Client: The surface I want to discuss is an exposed strand and its neighbouring loops on Vibrio ferredoxin-1, covered by a 90-residue minibinder.

The target sequence is: MPKHTIKVNGELIDCAYNQDLSLLGQLEQVGYRIPRGCGIGCCGVCKLRLSKGQVVMDHKGGISDQDIEQGYILPCCSYPTEDIEILV

The starting binder is: NNAVNMTINRFKRGEGYYADLIVRMPARYASGILRFLEKSRFAIEEVKVEEEGDRATVTVRLAGRSDQDVRRIARNLAYRVIRVLRELAQ

Folding the sequences together gives this model.
């Protein structure tokens, strides 16, 4: 999978590429502190708003279909499929 | 409404490892996605299509050799699907 750019609140972040690392892991590498509940997509504590682009989300019930439709994601189980922007 | 979202649901059945890639999209794109899937080299077990109004859900069942393998396969398919969707939207 090719590397994608990630913007957080309009700023490009610079993290080492690792295709096995979730979006949450990448954010933590550059110093963001995002609540990490279960870490596997079952609790919803890490929920953030995706403002641009798409991810694929491997969640275990921690997010409702309504939230997904409104652009929310769980970074702990999300993997960008293109360039993205998130709001923290 | 051009919203797209993609989720993975992984499960084990007997000794087999599976992932469903679930793609929700505008209904007008479903035929293009199905044509892509039909011609693809992905080891697809099953494809299910559900339409509701102007929206469609395409569910692609994938098999792999381990839980990590199906996860990686599903993510690779998701990457390809979003590119096809962007091309269809042009």
């Amino acid at each position: 999978m090719p590397k994608h750019t990630i913007k957080v609140n309009g700023e490009l972040i610079d993290c080492a590429y690792n295709q096995d690392l979730s979006l949450l892991g990448q954010l933590e590498q550059v110093g963001y502190r995002i609540p990490r509940g279960c870490g596997i997509g079952c609790c919803g504590v890490c929920k953030l708003r995706l403002s641009k682009g798409q991810v694929v989300m491997d969640h275990k019930g921690g997010i409702s279909d309504q939230d997904i439709e409104q652009g929310y994601i769980l970074p702990c189980c999300s993997y960008p499929t293109e360039d993205i922007e998130i709001l923290v | 409404n051009n919203a797209v979202n993609m989720t993975i649901n992984r499960f084990k059945r007997g000794e087999g490892y599976y992932a469903d890639l679930i793609v929700r999209m505008p209904a007008r794109y479903a035929s293009g996605i199905l044509r892509f899937l039909e011609k693809s080299r992905f080891a697809i077990e099953e494809v299910k299509v559900e339409e509701e109004g102007d929206r469609a859900t395409v569910t692609v069942r994938l098999a792999g050799r381990s839980d990590q393998d199906v996860r990686r396969i599903a993510r690779n398919l998701a990457y390809r699907v979003i590119r096809v969707l962007r091309e269809l939207a042009q």

How do they fit together?

Consultant: The binder's first strand runs along target V56 and M57, making backbone hydrogen bonds to M57. Its second helix lies beside that pairing, and binder arginines form salt bridges with target D20, D58, D65 and E82. These structures, like every effect on binding we discuss, come from a computational prediction rather than a measurement.

Client: The first round combines K39->R in the binder's first helix with D54->S in a loop. What happens?

Consultant: Predicted binding is essentially unchanged. Neither position makes a lasting contact with the target before or after mutation, which probably explains why exchanging one positive side chain and removing a negative one matters so little. The start remains our working design.

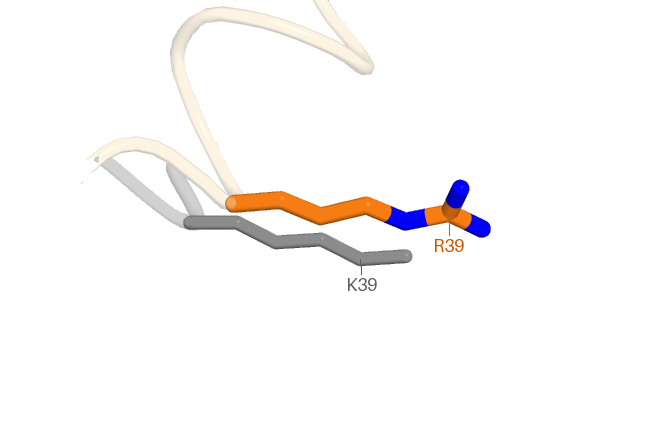
Binder K39->R is shown with the old side chain gray and the new one orange; target residues, blue in other close-ups, are too distant to draw. These views use one predicted model apiece and draw its polar contacts as dashes; the text counts only contacts that most of the models share.

Client: What about R24->N in the binder's second strand, with Y79->D in its second helix?

Consultant: Predicted affinity decreases. Binder R24 originally pairs with target D65, while the binder's tyrosine rests against target M1, P2 and H4. The variant cannot be placed with confidence, so its contacts are unknown. Losing the salt bridge, the aromatic packing or both could be responsible. Neither mutation is kept.

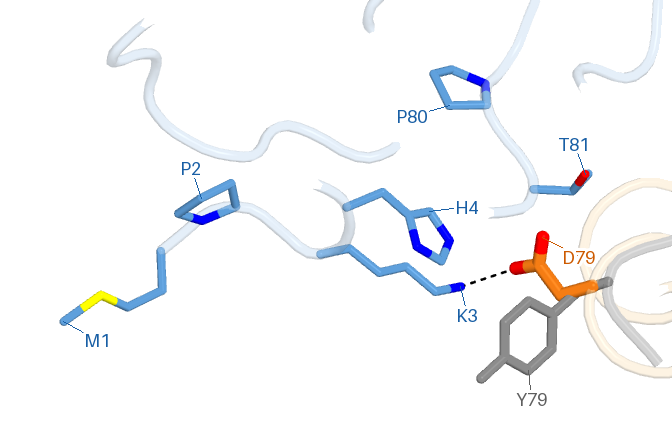
Binder Y79->D is shown with target M1, P2, K3, H4, P80 and T81.

Client: And N9->T in the binder's first strand?

Consultant: The calculation has no real preference. Although its neighbours reach the target, position 9 makes no steady contact with either small polar side chain. The working design keeps asparagine.

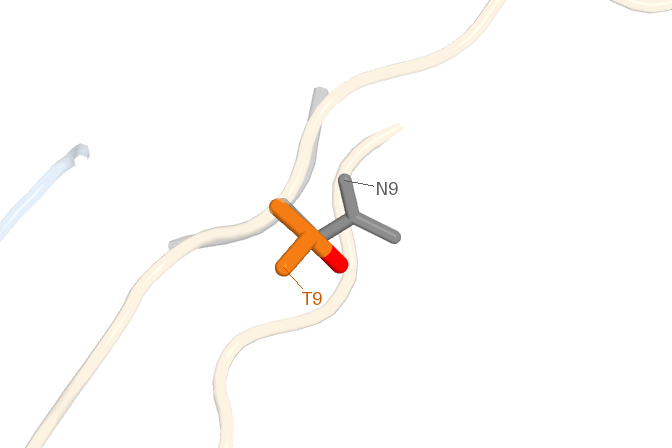
Binder N9->T is shown with no target residue near enough to draw.

Client: The next round pairs M6->L in that strand with binder Y79->S.

Consultant: Predicted binding is stronger, and both mutations enter the working design. Leucine preserves methionine's hydrophobic contact with target V56 and the backbone bond to M57, but no longer reaches T81. Serine replaces the ring lying against target M1, P2 and H4 with a small group that only grazes H4, P80 and T81.

Elsewhere, binder I82 gains contact with target E82, binder T7 leaves target H59, and binder R71 loses its hydrogen bond to target Y79. Less bulk may let the helix settle differently, but this round cannot separate the two mutations.

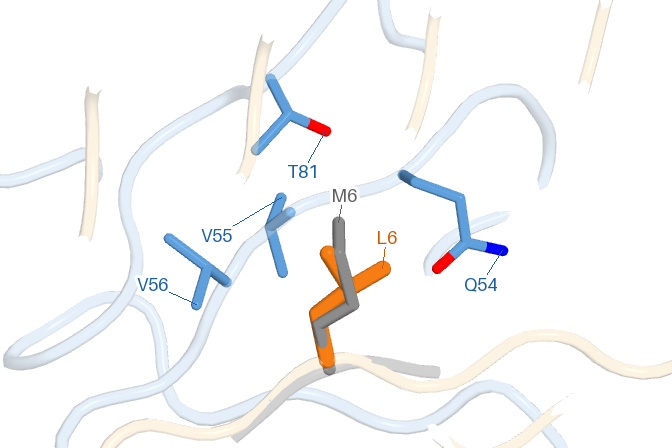
Binder M6->L is shown beside target Q54, V55, V56 and T81.

Client: How does R71->A, in the binder's second helix, fare?

Consultant: It is favored by the calculation and carried forward. The arginine forms a salt bridge with target D58 and leans on target Y79, whereas alanine only brushes D58. Meanwhile, binder R75, one helical turn away, gains a salt bridge to target D20. Removing a long, like-charged neighbour may free R75 to adopt a better position, so giving up a salt bridge need not be a net loss.

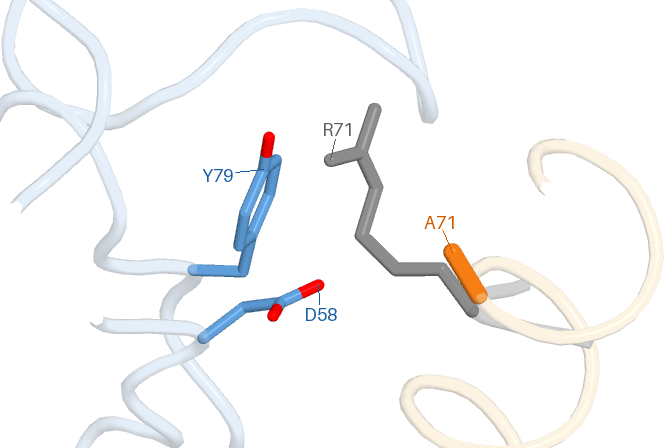
Binder R71->A is shown with target D58 and Y79.

Client: What does N76->M do in the same helix?

Consultant: Predicted affinity is lower, so asparagine stays. It has only a glancing contact with target Q19, while methionine lies against target M1. That added hydrophobic contact looks reasonable, and the contacts do not explain the decline.

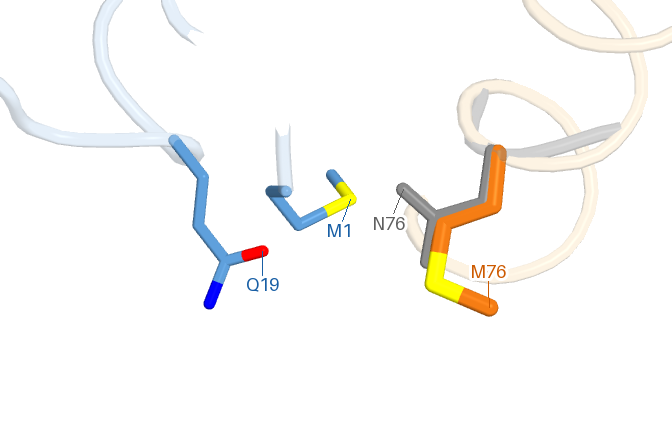
Binder N76->M is shown near target M1 and Q19.

Client: Suppose that helix takes Q68->F and S79->D together.

Consultant: Predicted binding stays about level. Phenylalanine rests on target D20, which glutamine scarcely reaches. Aspartate exchanges serine's faint contacts for a salt bridge with target K3 and a hydrogen bond to H4, and binder R72 gains contact with target Q19. The cost of taking charged groups out of water may offset these gains, or the mutations may cancel each other. Neither is adopted.

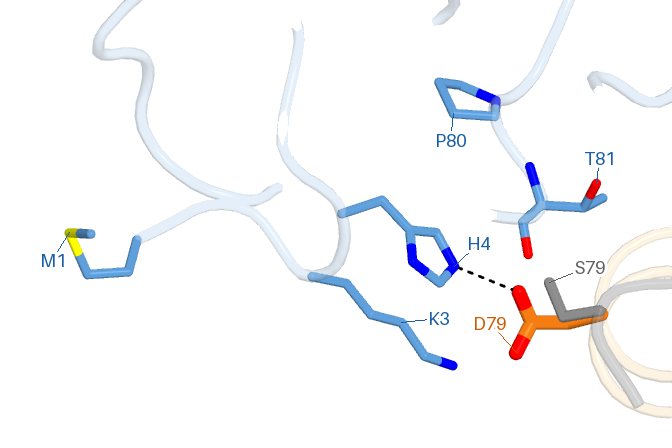
Binder S79->D is shown among target M1, K3, H4, P80 and T81.

Client: And Q68->Y with S79->Q at those same positions?

Consultant: By the model, this variant is less likely to bind. Tyrosine turns a marginal contact with target D20 into packing and a hydrogen bond, and glutamine sits against target T81, which serine only skims. However, binder R75 loses its hydrogen bond to the backbone of target Q19. That loss may outweigh the additions, though neither mutation can be blamed alone. The working design stands.

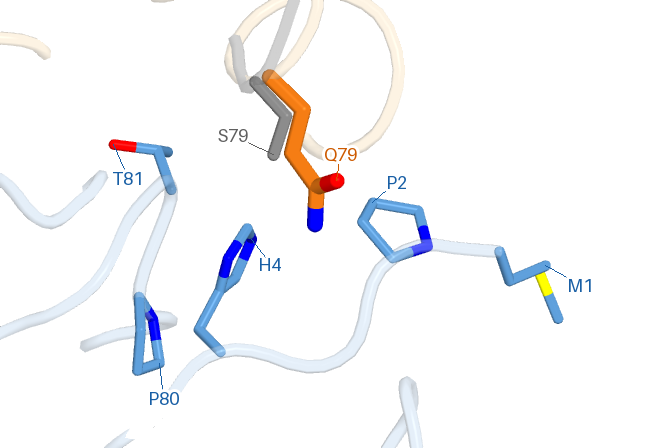
Binder S79->Q is shown with target M1, P2, H4, P80 and T81.

Client: What follows from R75->E in the binder's second helix?

Consultant: Predicted binding is far weaker, and the mutation is dropped. Arginine donates a hydrogen bond to the backbone of target Q19, pairs with D20 and lies against target Y79. The glutamate variant has no reliable pose. Its shorter, negative side chain cannot donate that bond and would plausibly be repelled by D20.

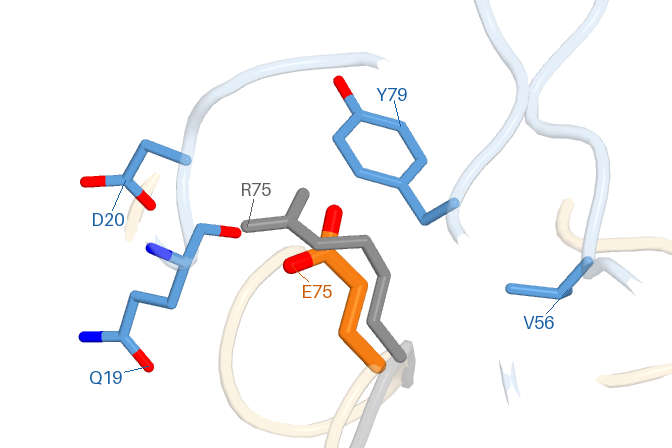
Binder R75->E, laid onto the earlier design's pose, is shown with target Q19, D20, V56 and Y79.

Client: Back on the binder's first strand, what about L6->P?

Consultant: The calculation disfavors it, so leucine stays. Proline retains both the contact with target V56 and a backbone bond to M57, but its surroundings shift. Binder A3 and N5 pick up target Q54, and binder V4 meets target E69, while binder N5 loses target I68 and binder I82 loses target Q54. Proline restricts the backbone and lacks an amide hydrogen, so it may distort the strand.

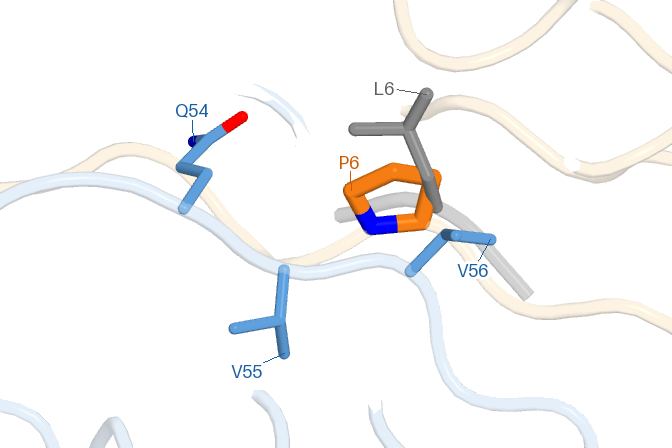
Binder L6->P is shown beside target Q54, V55 and V56.

Client: The next round puts A43->P in a binder loop.

Consultant: Predicted affinity increases, and proline joins the working design. Neither residue has a persistent target contact, so the interface offers no direct explanation. Proline might stiffen the loop in a shape that supports the fold, but that is an inference.

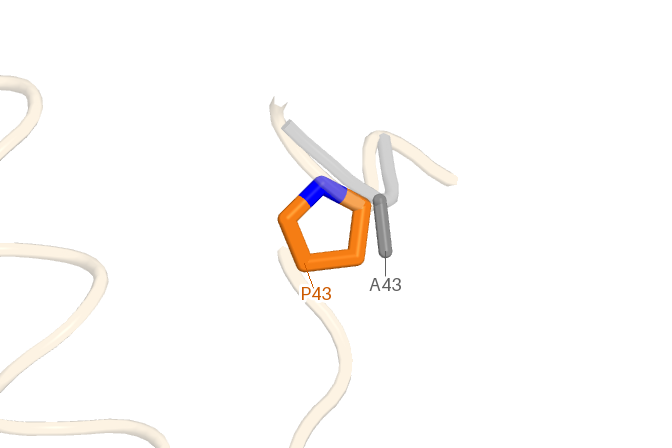
Binder A43->P is shown with no target residue within drawing distance.

Client: What if L6->M restores the binder's original residue?

Consultant: There is little change in predicted affinity, and leucine is retained. Methionine keeps the contacts with target V56 and M57 and adds T81. Binder N5 gains a hydrogen bond to target E69 and binder R72 meets target Q19, while binder I82 loses target E82. The two side chains seem interchangeable here, suggesting that Y79->S contributes more to the earlier paired gain, although the background now differs.

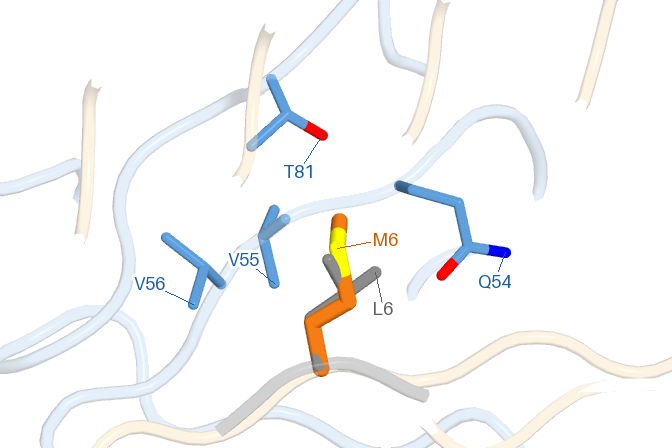
Binder L6->M is shown with target Q54, V55, V56 and T81.

Client: And L6->M together with L77->A in the binder's second helix?

Consultant: The pair is about as likely to bind as the working design, by the model, and is not kept. Methionine again adds target T81, and binder I82 again loses target E82. Position 77 has no steady target contact as leucine or alanine, which may be why shortening it is tolerated.

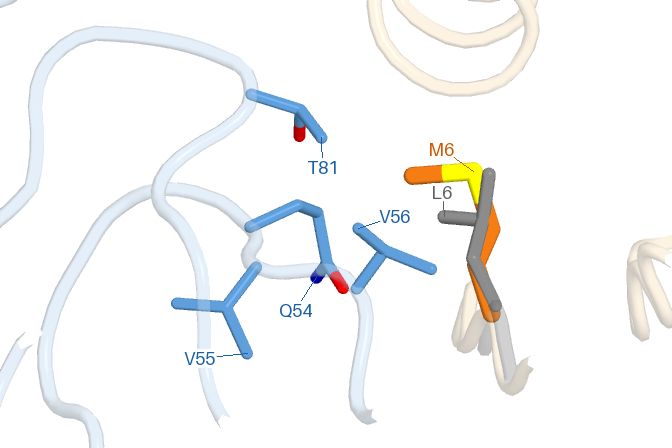
Binder L6->M, from the round with L77->A, is shown with target Q54, V55, V56 and T81.

Client: How about N5->H and L6->F, side by side on the binder's strand?

Consultant: Predicted binding is much the same. Histidine keeps asparagine's contact with target I68 and adds E69. Phenylalanine preserves the interactions with target V56 and M57 and also reaches Q54. Binder R75 gains target V56, but binder I82 loses target Q54, so the packing may be redistributed more than improved. Neither mutation is carried forward.

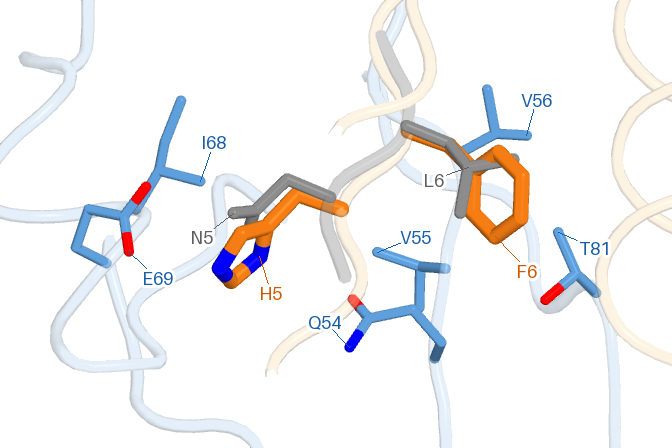
Binder L6->F and N5->H are shown with target Q54, V55, V56, I68, E69 and T81.

Client: What is the effect of A78->T in the binder's second helix?

Consultant: Predicted affinity decreases sharply. Alanine's methyl group sits against target V56, which binder L6 and I8 also cover. With threonine, the model finds no dependable placement. A branched, partly polar side chain probably fits poorly in this close hydrophobic junction, and threonine also suits helices less well. Alanine stays.

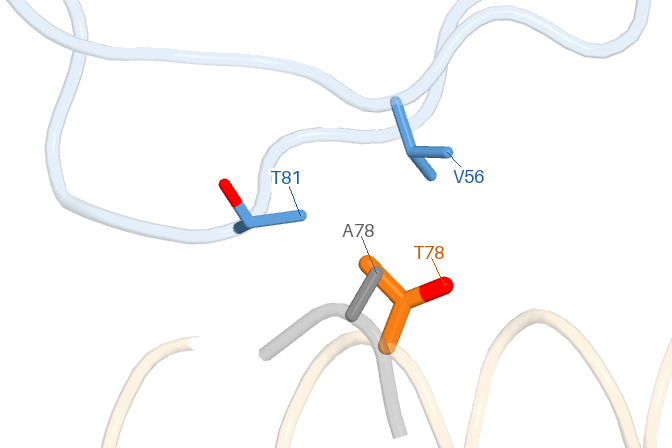
Binder A78->T is shown near target V56 and T81.

Client: And I82->A, a turn further along?

Consultant: Predicted affinity holds roughly steady. Isoleucine touches target Q54, T81 and E82, while alanine keeps only T81. Other residues may compensate: binder R86 gains a hydrogen bond to the backbone of target T81 and packing against E82, and binder N76 reaches target M1. The working design keeps isoleucine.

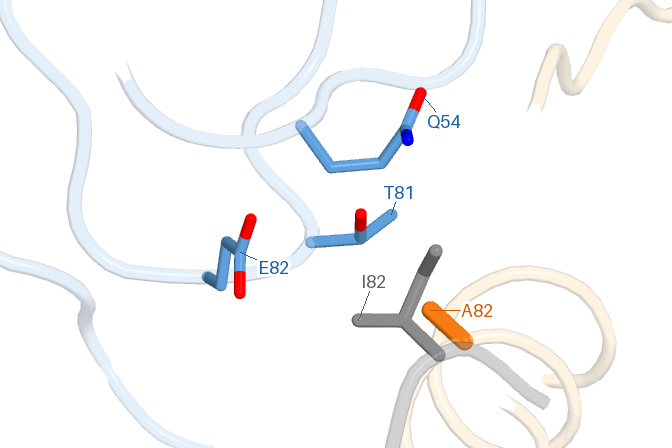
Binder I82->A is shown with target Q54, T81 and E82.

Client: What happens with binder R75->P?

Consultant: It is strongly disfavored by the calculation and set aside. Proline still touches target Y79, but lacks arginine's bonds to Q19 and D20. Binder R72 also loses its salt bridge to target D20, and binder T7 loses target H59. Besides removing the charge, proline may bend the helix.

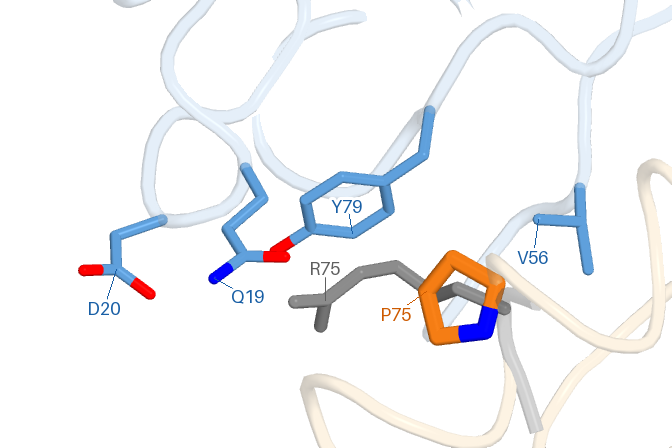
Binder R75->P is shown with target Q19, D20, V56 and Y79.

Client: And binder R75->Y?

Consultant: Predicted affinity is much lower, so arginine remains. Tyrosine lies against target Y79 and hydrogen bonds to D58, but the links to target Q19 and D20 disappear, as does binder R72's salt bridge to D20. Since tyrosine can fit within a helix, the likeliest common problem for all three replacements is the loss of arginine's charge and hydrogen bonding at this target loop.

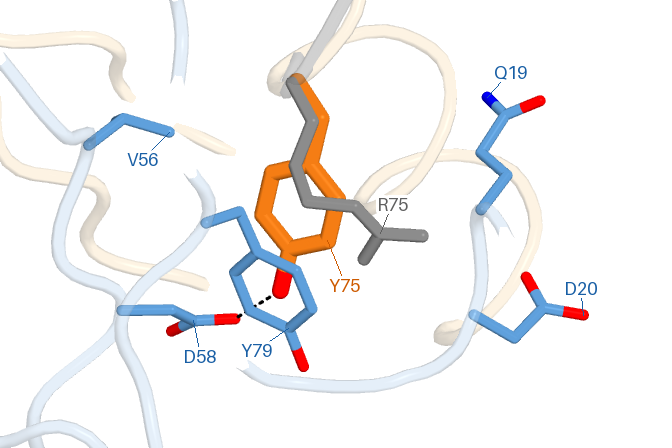
Binder R75->Y is shown with target Q19, D20, V56, D58 and Y79.

Client: Which design comes out best overall?

Consultant: The one carrying M6->L, A43->P, R71->A and Y79->S. Its predicted binding is far stronger than the start's, and its interface is modelled with confidence.

Its sequence is: NNAVNLTINRFKRGEGYYADLIVRMPARYASGILRFLEKSRFPIEEVKVEEEGDRATVTVRLAGRSDQDVARIARNLASRVIRVLRELAQ

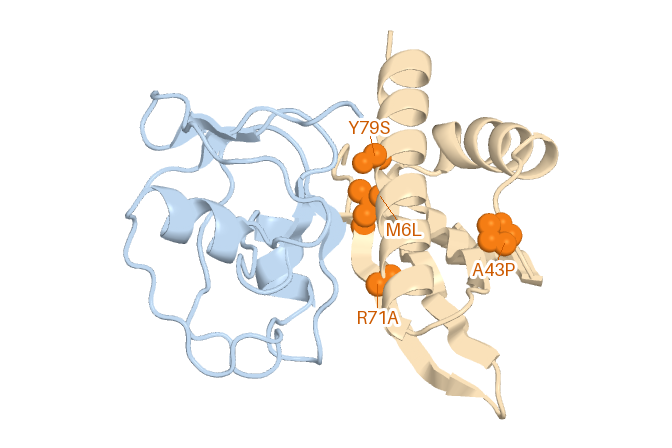
The final complex is shown with the target pale blue, the binder pale orange and the side chains that differ from the start as orange spheres.

Client: So what does this target want from a binder?

Consultant: The predictions favor a strand whose positions 6 and 8 bond to the backbone of target M57 and cover V56 with hydrophobic side chains. Leucine, methionine and, alongside N5->H, phenylalanine all serve at binder position 6. On the helix, they favor a tiny alanine at 78 against target V56, and arginine at 75 to engage target Q19, D20 and Y79 together. Binder R10, R72 and R86 pair with target D58, D20 and E82 respectively, though no round tests them.

The calculation also prefers alanine to arginine at binder position 71, proline in the loop at 43, and probably serine to tyrosine at 79, while 82 accepts isoleucine or alanine. It argues against replacing binder R75, enlarging A78, or introducing proline at 6 or methionine at 76. Extra contacts around the edge do not reliably raise predicted affinity, so the predictions favor protecting the paired strand, the close fit over target V56 and the arginine reaching target D20.